# Side-chain changes in an antibody Fv directed at a HicB family protein

This site on a HicB family protein poses a mixed chemical problem: exposed aromatic and aliphatic side chains lie among carboxylates, across both strands and helices. A binder must cover the nonpolar patches while leaving the charges paired or solvated.

Target sequence: MMKLFYPAVFEKEEDGRYFVYFPDIEGCNTQGDTIDQAYEMAFDALGLVLSHYKDNNIEIPTPSEPKSIELSDNQVAVIVQFDMLEYQKKYESKAVKKTLTIPSWLNELAIEQNINFSQVLQDALMNKVNM

Starting Fv: VH: EVQLVQSGAEVKKPGESLKISCKGSGYISTINAIGWVRQMPGKGLEWMGIINPGYSLIRYSPSFQGQVTISADKSITTAYLQWSSLKASDTAMYYCARGLGFSPFDYWGQGTLVTVSS VL: DIVMTQTPLSSPVTLGQPASISCRSSQSLLRGNGIVFLSWLQQRPGQPPRLLIYDASKRFSGVPDRFSGSGAGTDFTLKISRVEAEDVGVYYCMQYYSSSSTFGGGTKVEIK

Numbering is sequential along each chain, not by an antibody scheme. All structures and binding effects here are computed; no binder was made or assayed. Each candidate modifies the working design, the best so far, and only changes that improve it are carried forward.

## 1. Light Ser61

The candidate has lysine in place of light Ser61, a CDR-L2 residue without steady target contact. For this binder, the change is predicted to be roughly binding-neutral, and serine stays. The pose shifts, but lysine also finds no lasting partner, which probably explains the indifference.

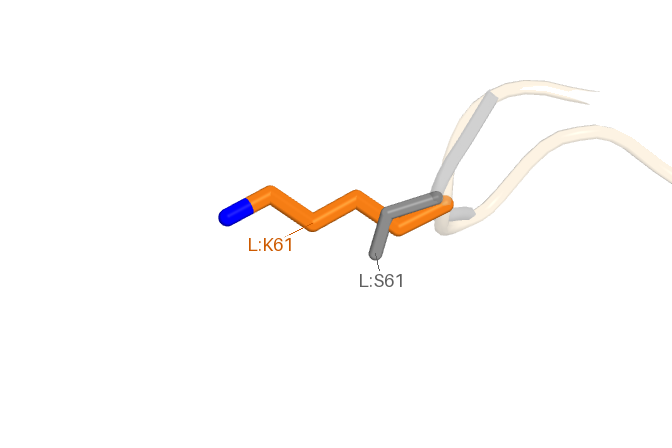
Lysine (orange) in place of light Ser61 (gray, overlaid on the new pose), with no target residue (blue in close-ups) near enough to draw. Here and below, any dashes link polar atoms that lie close in one sampled model; the discussion ignores those that don't recur across predictions.

## 2. Heavy Arg59

Serine stands in place of heavy Arg59 in CDR-H2, which forms a salt bridge with target Asp33 and rests against the like-charged target Arg17. What this produces is weaker predicted binding. No reliable pose emerges; losing the bridge plausibly outweighs any relief from repulsion.

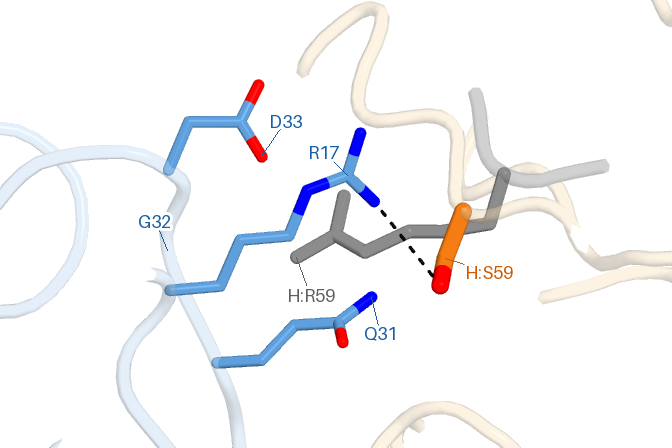
Serine in place of heavy Arg59, with target Arg17, Gln31 and Asp33.

## 3. Heavy Arg59 and Arg98

Alanine in place of heavy Arg59, the partner of target Asp33, accompanies tryptophan in place of heavy Arg98, which makes no steady target contact from CDR-H3. The computed consequence is that binding worsens. The pose is uncertain. The missing bridge could again be responsible, although tryptophan's share cannot be separated.

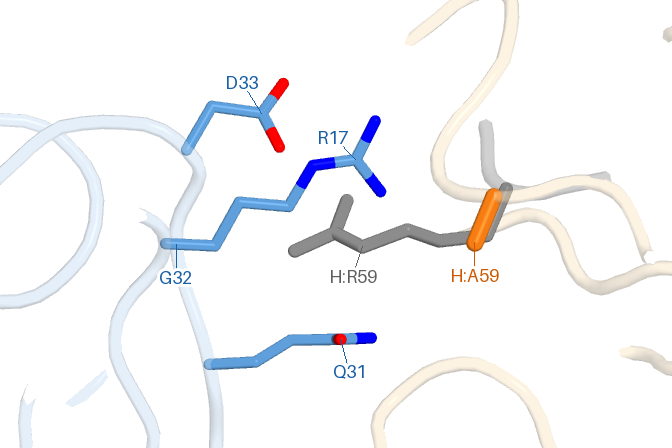
Alanine in place of heavy Arg59, overlaid on the earlier pose, with target Arg17 and Asp33.

## 4. Light Val36

Asparagine is put in place of light Val36, a CDR-L1 residue that does not consistently reach the target. This variant is a stronger predicted binder and becomes the working design. The pose shifts, yet asparagine makes no steady contact either, so direct contacts do not explain the gain.

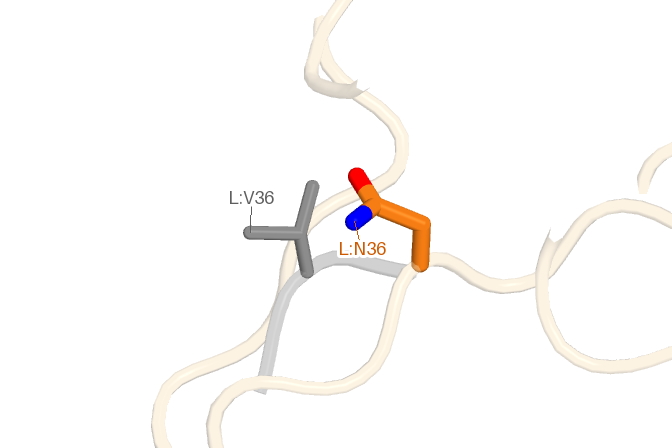
Asparagine in place of light Val36, with no target residue near enough to draw.

## 5. Heavy Ile31 and light Asn33

The candidate carries threonine in place of heavy Ile31 (CDR-H1), which lies against target Asp44, Ala45 and Leu48, and aspartate in place of light Asn33 (CDR-L1), which meets target Tyr21. Once both are introduced, the modelled interaction weakens. The binder cannot be placed reliably. Reduced nonpolar surface or added negative charge near an acidic target could each contribute.

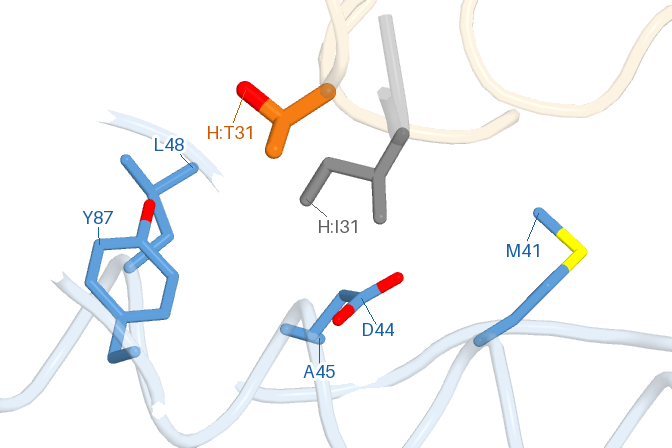
Threonine in place of heavy Ile31, with target Met41, Asp44, Ala45 and Leu48.

## 6. Heavy Tyr27

Phenylalanine stands in place of heavy Tyr27 in CDR-H1, which contacts target Leu48 and hydrogen-bonds to target Tyr87. The model says this weakens the interface. The geometry is unresolved, but only the hydroxyl is removed, suggesting that its hydrogen bond matters.

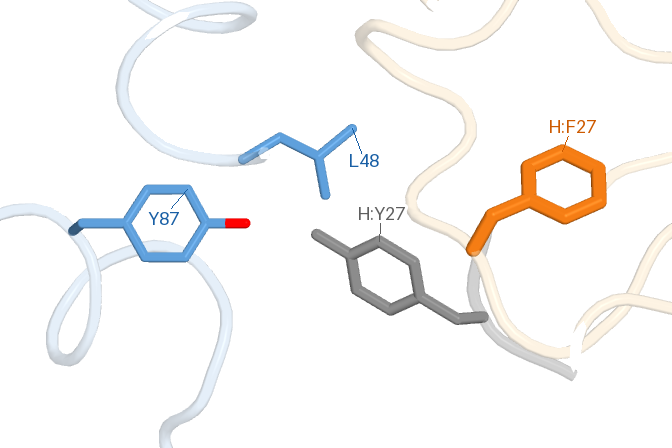
Phenylalanine in place of heavy Tyr27, with target Leu48 and Tyr87.

## 7. Heavy Phe102 and light Asn33

Histidine in place of heavy Phe102 (CDR-H3), which covers target Phe19 and Gln31, comes with tyrosine in place of light Asn33, beside target Tyr21. For this binder, the pair is predicted to hinder binding. No dependable pose results. A more polar ring or extra bulk may suit these target strands poorly, but neither change is isolated.

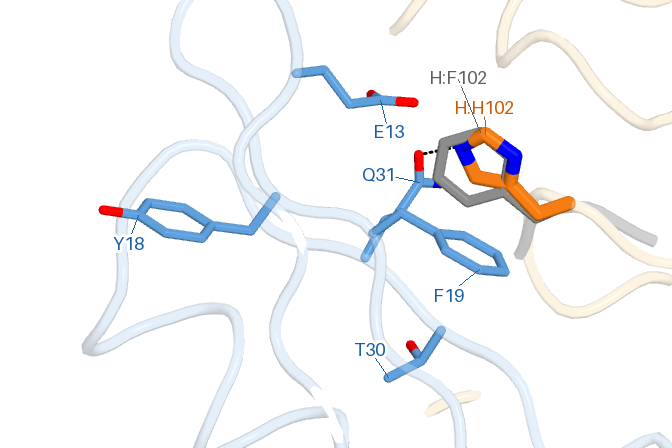
Histidine in place of heavy Phe102, with target Phe19, Thr30 and Gln31.

## 8. Heavy Tyr55 and light Gly32

The changes are histidine in place of heavy Tyr55 (CDR-H2) and tryptophan in place of light Gly32 (CDR-L1). The tyrosine lies along target Glu40, Met41 and Asp44, hydrogen-bonding to the last; the glycine grazes target Tyr21. What they produce is weaker computed binding. With the pose in doubt, lost helix coverage and crowding by tryptophan both remain possible causes.

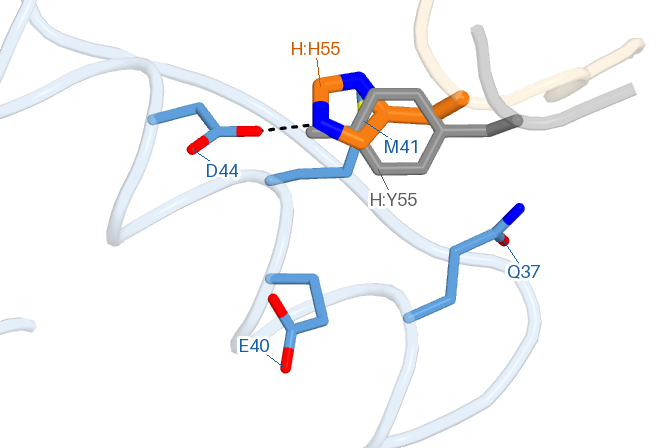
Histidine in place of heavy Tyr55, with target Glu40, Met41 and Asp44.

## 9. Light Asn33

Phenylalanine in place of light Asn33, the neighbour of target Tyr21, is the sole change. The predicted consequence is that binding worsens sharply. No trustworthy pose is found; a large ring may be hard to accommodate where a compact amide fits.

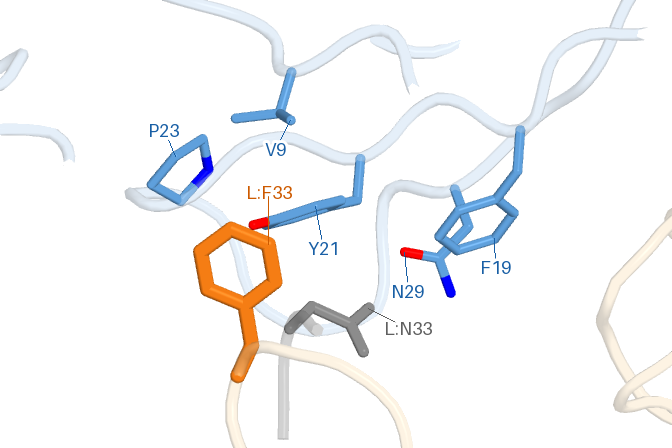
Phenylalanine in place of light Asn33, overlaid on the earlier pose, with target Phe19, Tyr21 and Asn29.

## 10. Heavy Thr30 and light Gly32

Proline in place of heavy Thr30 (CDR-H1), which only brushes target Asp44 and Tyr91, joins serine in place of light Gly32, in marginal contact with target Tyr21. This variant is a stronger predicted binder than the working design, and both changes are kept.

Proline settles against target Asp44 and Tyr91, while serine hydrogen-bonds to target Glu11, which loses its salt bridge to light Arg31. Heavy Tyr27, heavy Ile31 and light Asn33 gain contact with target Glu92, Met41 and Phe19, respectively. A stiffer loop, the new hydroxyl or both may account for the gain.

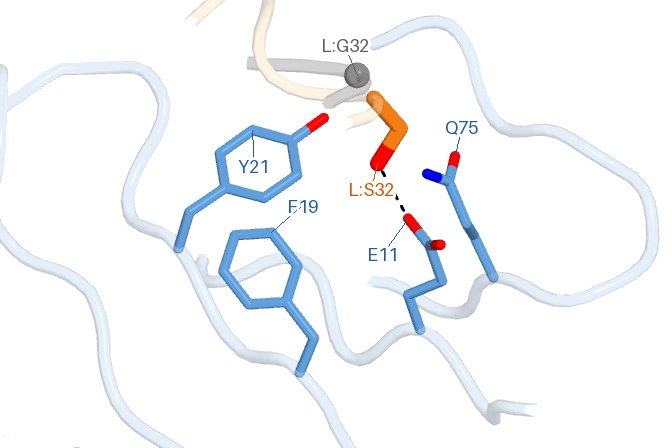
Serine in place of light Gly32, with target Glu11, Phe19, Tyr21 and Gln75.

## 11. Light Arg31

Phenylalanine is put in place of light Arg31 in CDR-L1, which pairs with target Glu13 and leans on target Phe19. Once it is introduced, the modelled interaction weakens greatly. The pose is undetermined. A ring cannot pair with a carboxylate, so positive charge is probably important here.

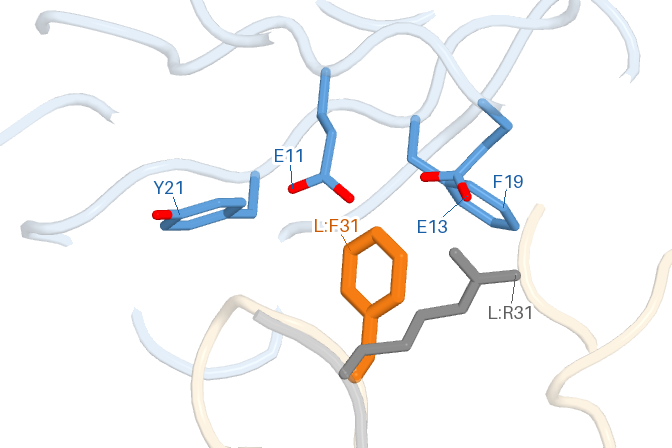
Phenylalanine in place of light Arg31, with target Glu11, Glu13 and Phe19.

## 12. Heavy Leu100

Aspartate stands in place of heavy Leu100, the CDR-H3 residue against target Leu48. The model says this weakens the interface. Aspartate merely skims target Gln31, and heavy Ile31 and Leu57 lose target Met41, although light Arg31 regains target Glu11. A carboxylate is likely a poor substitute in a leucine-to-leucine contact.

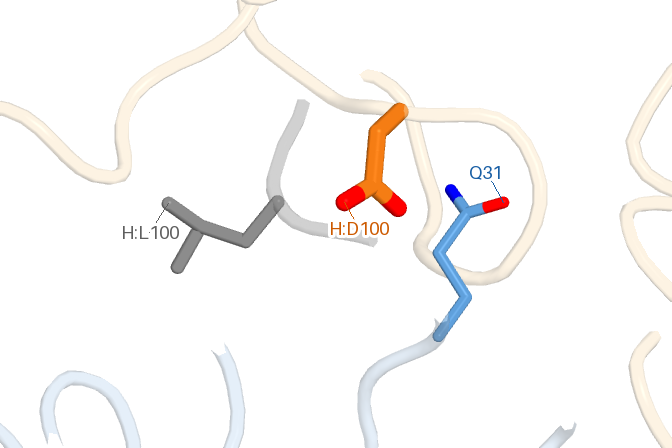
Aspartate in place of heavy Leu100, with the old binder overlaid on the new pose beside target Gln31.

## 13. Light Asn33

The candidate has tryptophan in place of light Asn33, which now touches target Phe19 and Tyr21 and hydrogen-bonds to target Asn29. For this binder, the change is predicted to hinder binding severely. No convincing pose forms, consistent with too much bulk and loss of the amide.

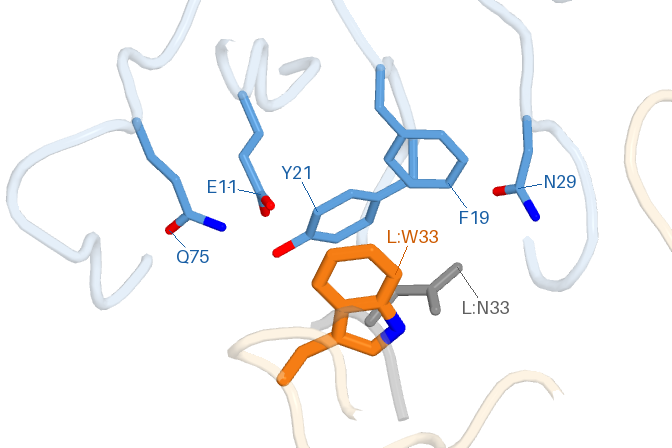
Tryptophan in place of light Asn33, with target Phe19, Tyr21 and Asn29.

## 14. Light Asn33

Phenylalanine in place of light Asn33 returns, now in a design where the asparagine engages target Phe19, Tyr21 and Asn29. What it produces is weaker predicted binding, a smaller setback than in candidate 9. The ring keeps both aromatic contacts but loses the hydrogen bond, and heavy Leu100 and Phe102 lose target Leu48 and Thr30, respectively. A ring can apparently fit, but at a cost to the wider interface.

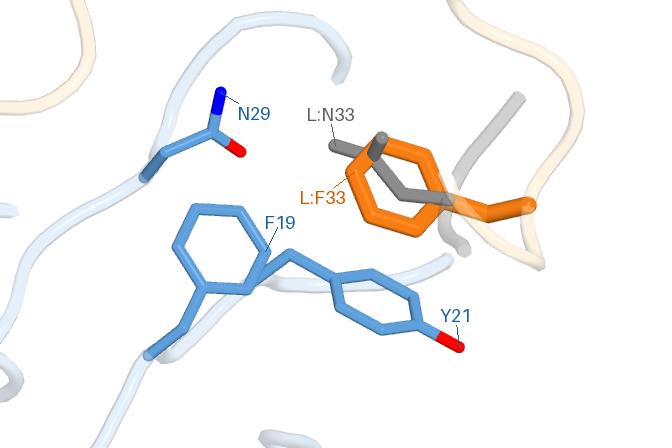
Phenylalanine in place of light Asn33, with target Phe19, Tyr21 and Asn29.

## 15. Heavy Asn52

Leucine is put in place of heavy Asn52, a CDR-H2 residue in glancing contact with target Met41. The computed consequence is that binding improves markedly, and leucine enters the working design.

Its own contact remains slight. However, heavy Phe102 reaches target Met41 and light Tyr97 gains a backbone hydrogen bond with target Gln31, while heavy Tyr27, Leu57 and Phe102 release target Glu92, Met41 and Thr30, respectively. The benefit is probably indirect, perhaps through repacking around the methionine.

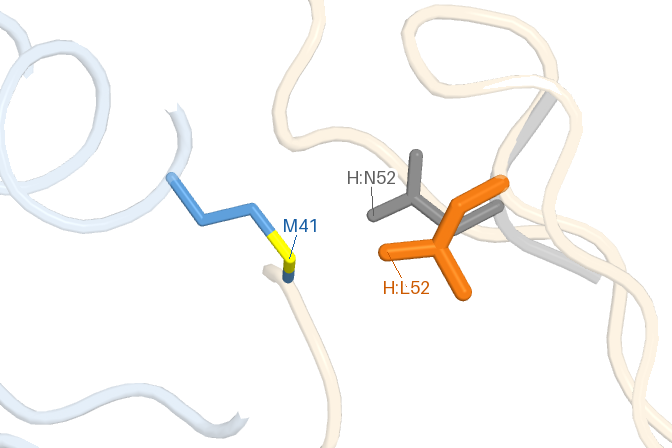
Leucine in place of heavy Asn52, with target Met41.

## 16. Heavy Tyr55

Glutamine stands in place of heavy Tyr55, which covers target Glu40 and Met41 and hydrogen-bonds to target Asp44. This variant is a weaker predicted binder than the working design. Glutamine keeps the hydrogen bond and the methionine contact but loses target Glu40. Added contacts by heavy Ile31 and Leu52 do not compensate, suggesting that the ring's broad surface matters.

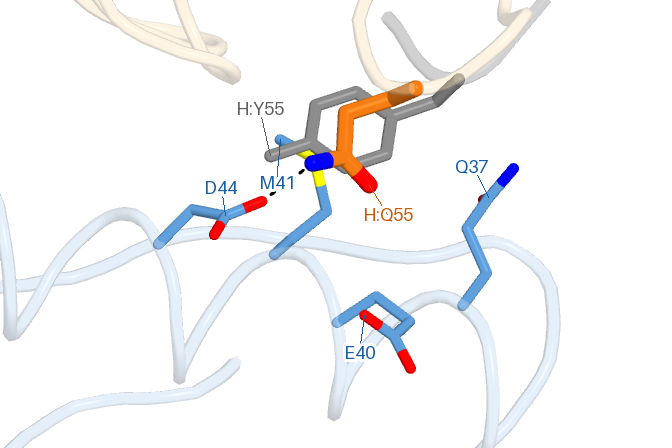
Glutamine in place of heavy Tyr55, with target Glu40, Met41 and Asp44.

## What the predictions favor

The best design, predicted to bind far better than the start, combines asparagine in place of light Val36, serine in place of light Gly32, proline in place of heavy Thr30 and leucine in place of heavy Asn52.

Its sequence: VH: EVQLVQSGAEVKKPGESLKISCKGSGYISPINAIGWVRQMPGKGLEWMGIILPGYSLIRYSPSFQGQVTISADKSITTAYLQWSSLKASDTAMYYCARGLGFSPFDYWGQGTLVTVSS VL: DIVMTQTPLSSPVTLGQPASISCRSSQSLLRSNGINFLSWLQQRPGQPPRLLIYDASKRFSGVPDRFSGSGAGTDFTLKISRVEAEDVGVYYCMQYYSSSSTFGGGTKVEIK

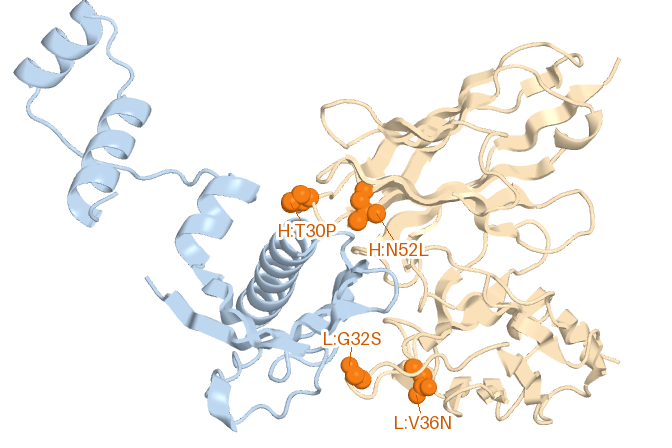
The final complex, with the target pale blue, the binder pale orange and side chains that differ from the start as orange spheres.

Over the target's helices, the predictions favor nonpolar and aromatic heavy-chain residues: Pro30 against target Asp44 and Tyr91, Ile31 and Phe102 on target Met41 with heavy Leu52 nearby, Leu100 on target Leu48, and Tyr55 supplying both a ring and a hydrogen bond to target Asp44.

Over the strands, they favor compact polar light-chain residues, with Ser32 hydrogen-bonded to target Glu11 and Gln75, and Asn33 against target Phe19 and Tyr21. Arginines at light 31 and heavy 59 pair with target Glu13 and Asp33. Light Phe37, Lys58 and Tyr97 also engage the target but are never varied.

The predictions disfavor removing either arginine, dropping the hydroxyl of heavy Tyr27, trading the ring of heavy Tyr55 for an amide, and placing a carboxylate at heavy 100. They also disfavor large aromatics at light 33, even though that position faces aromatic target residues.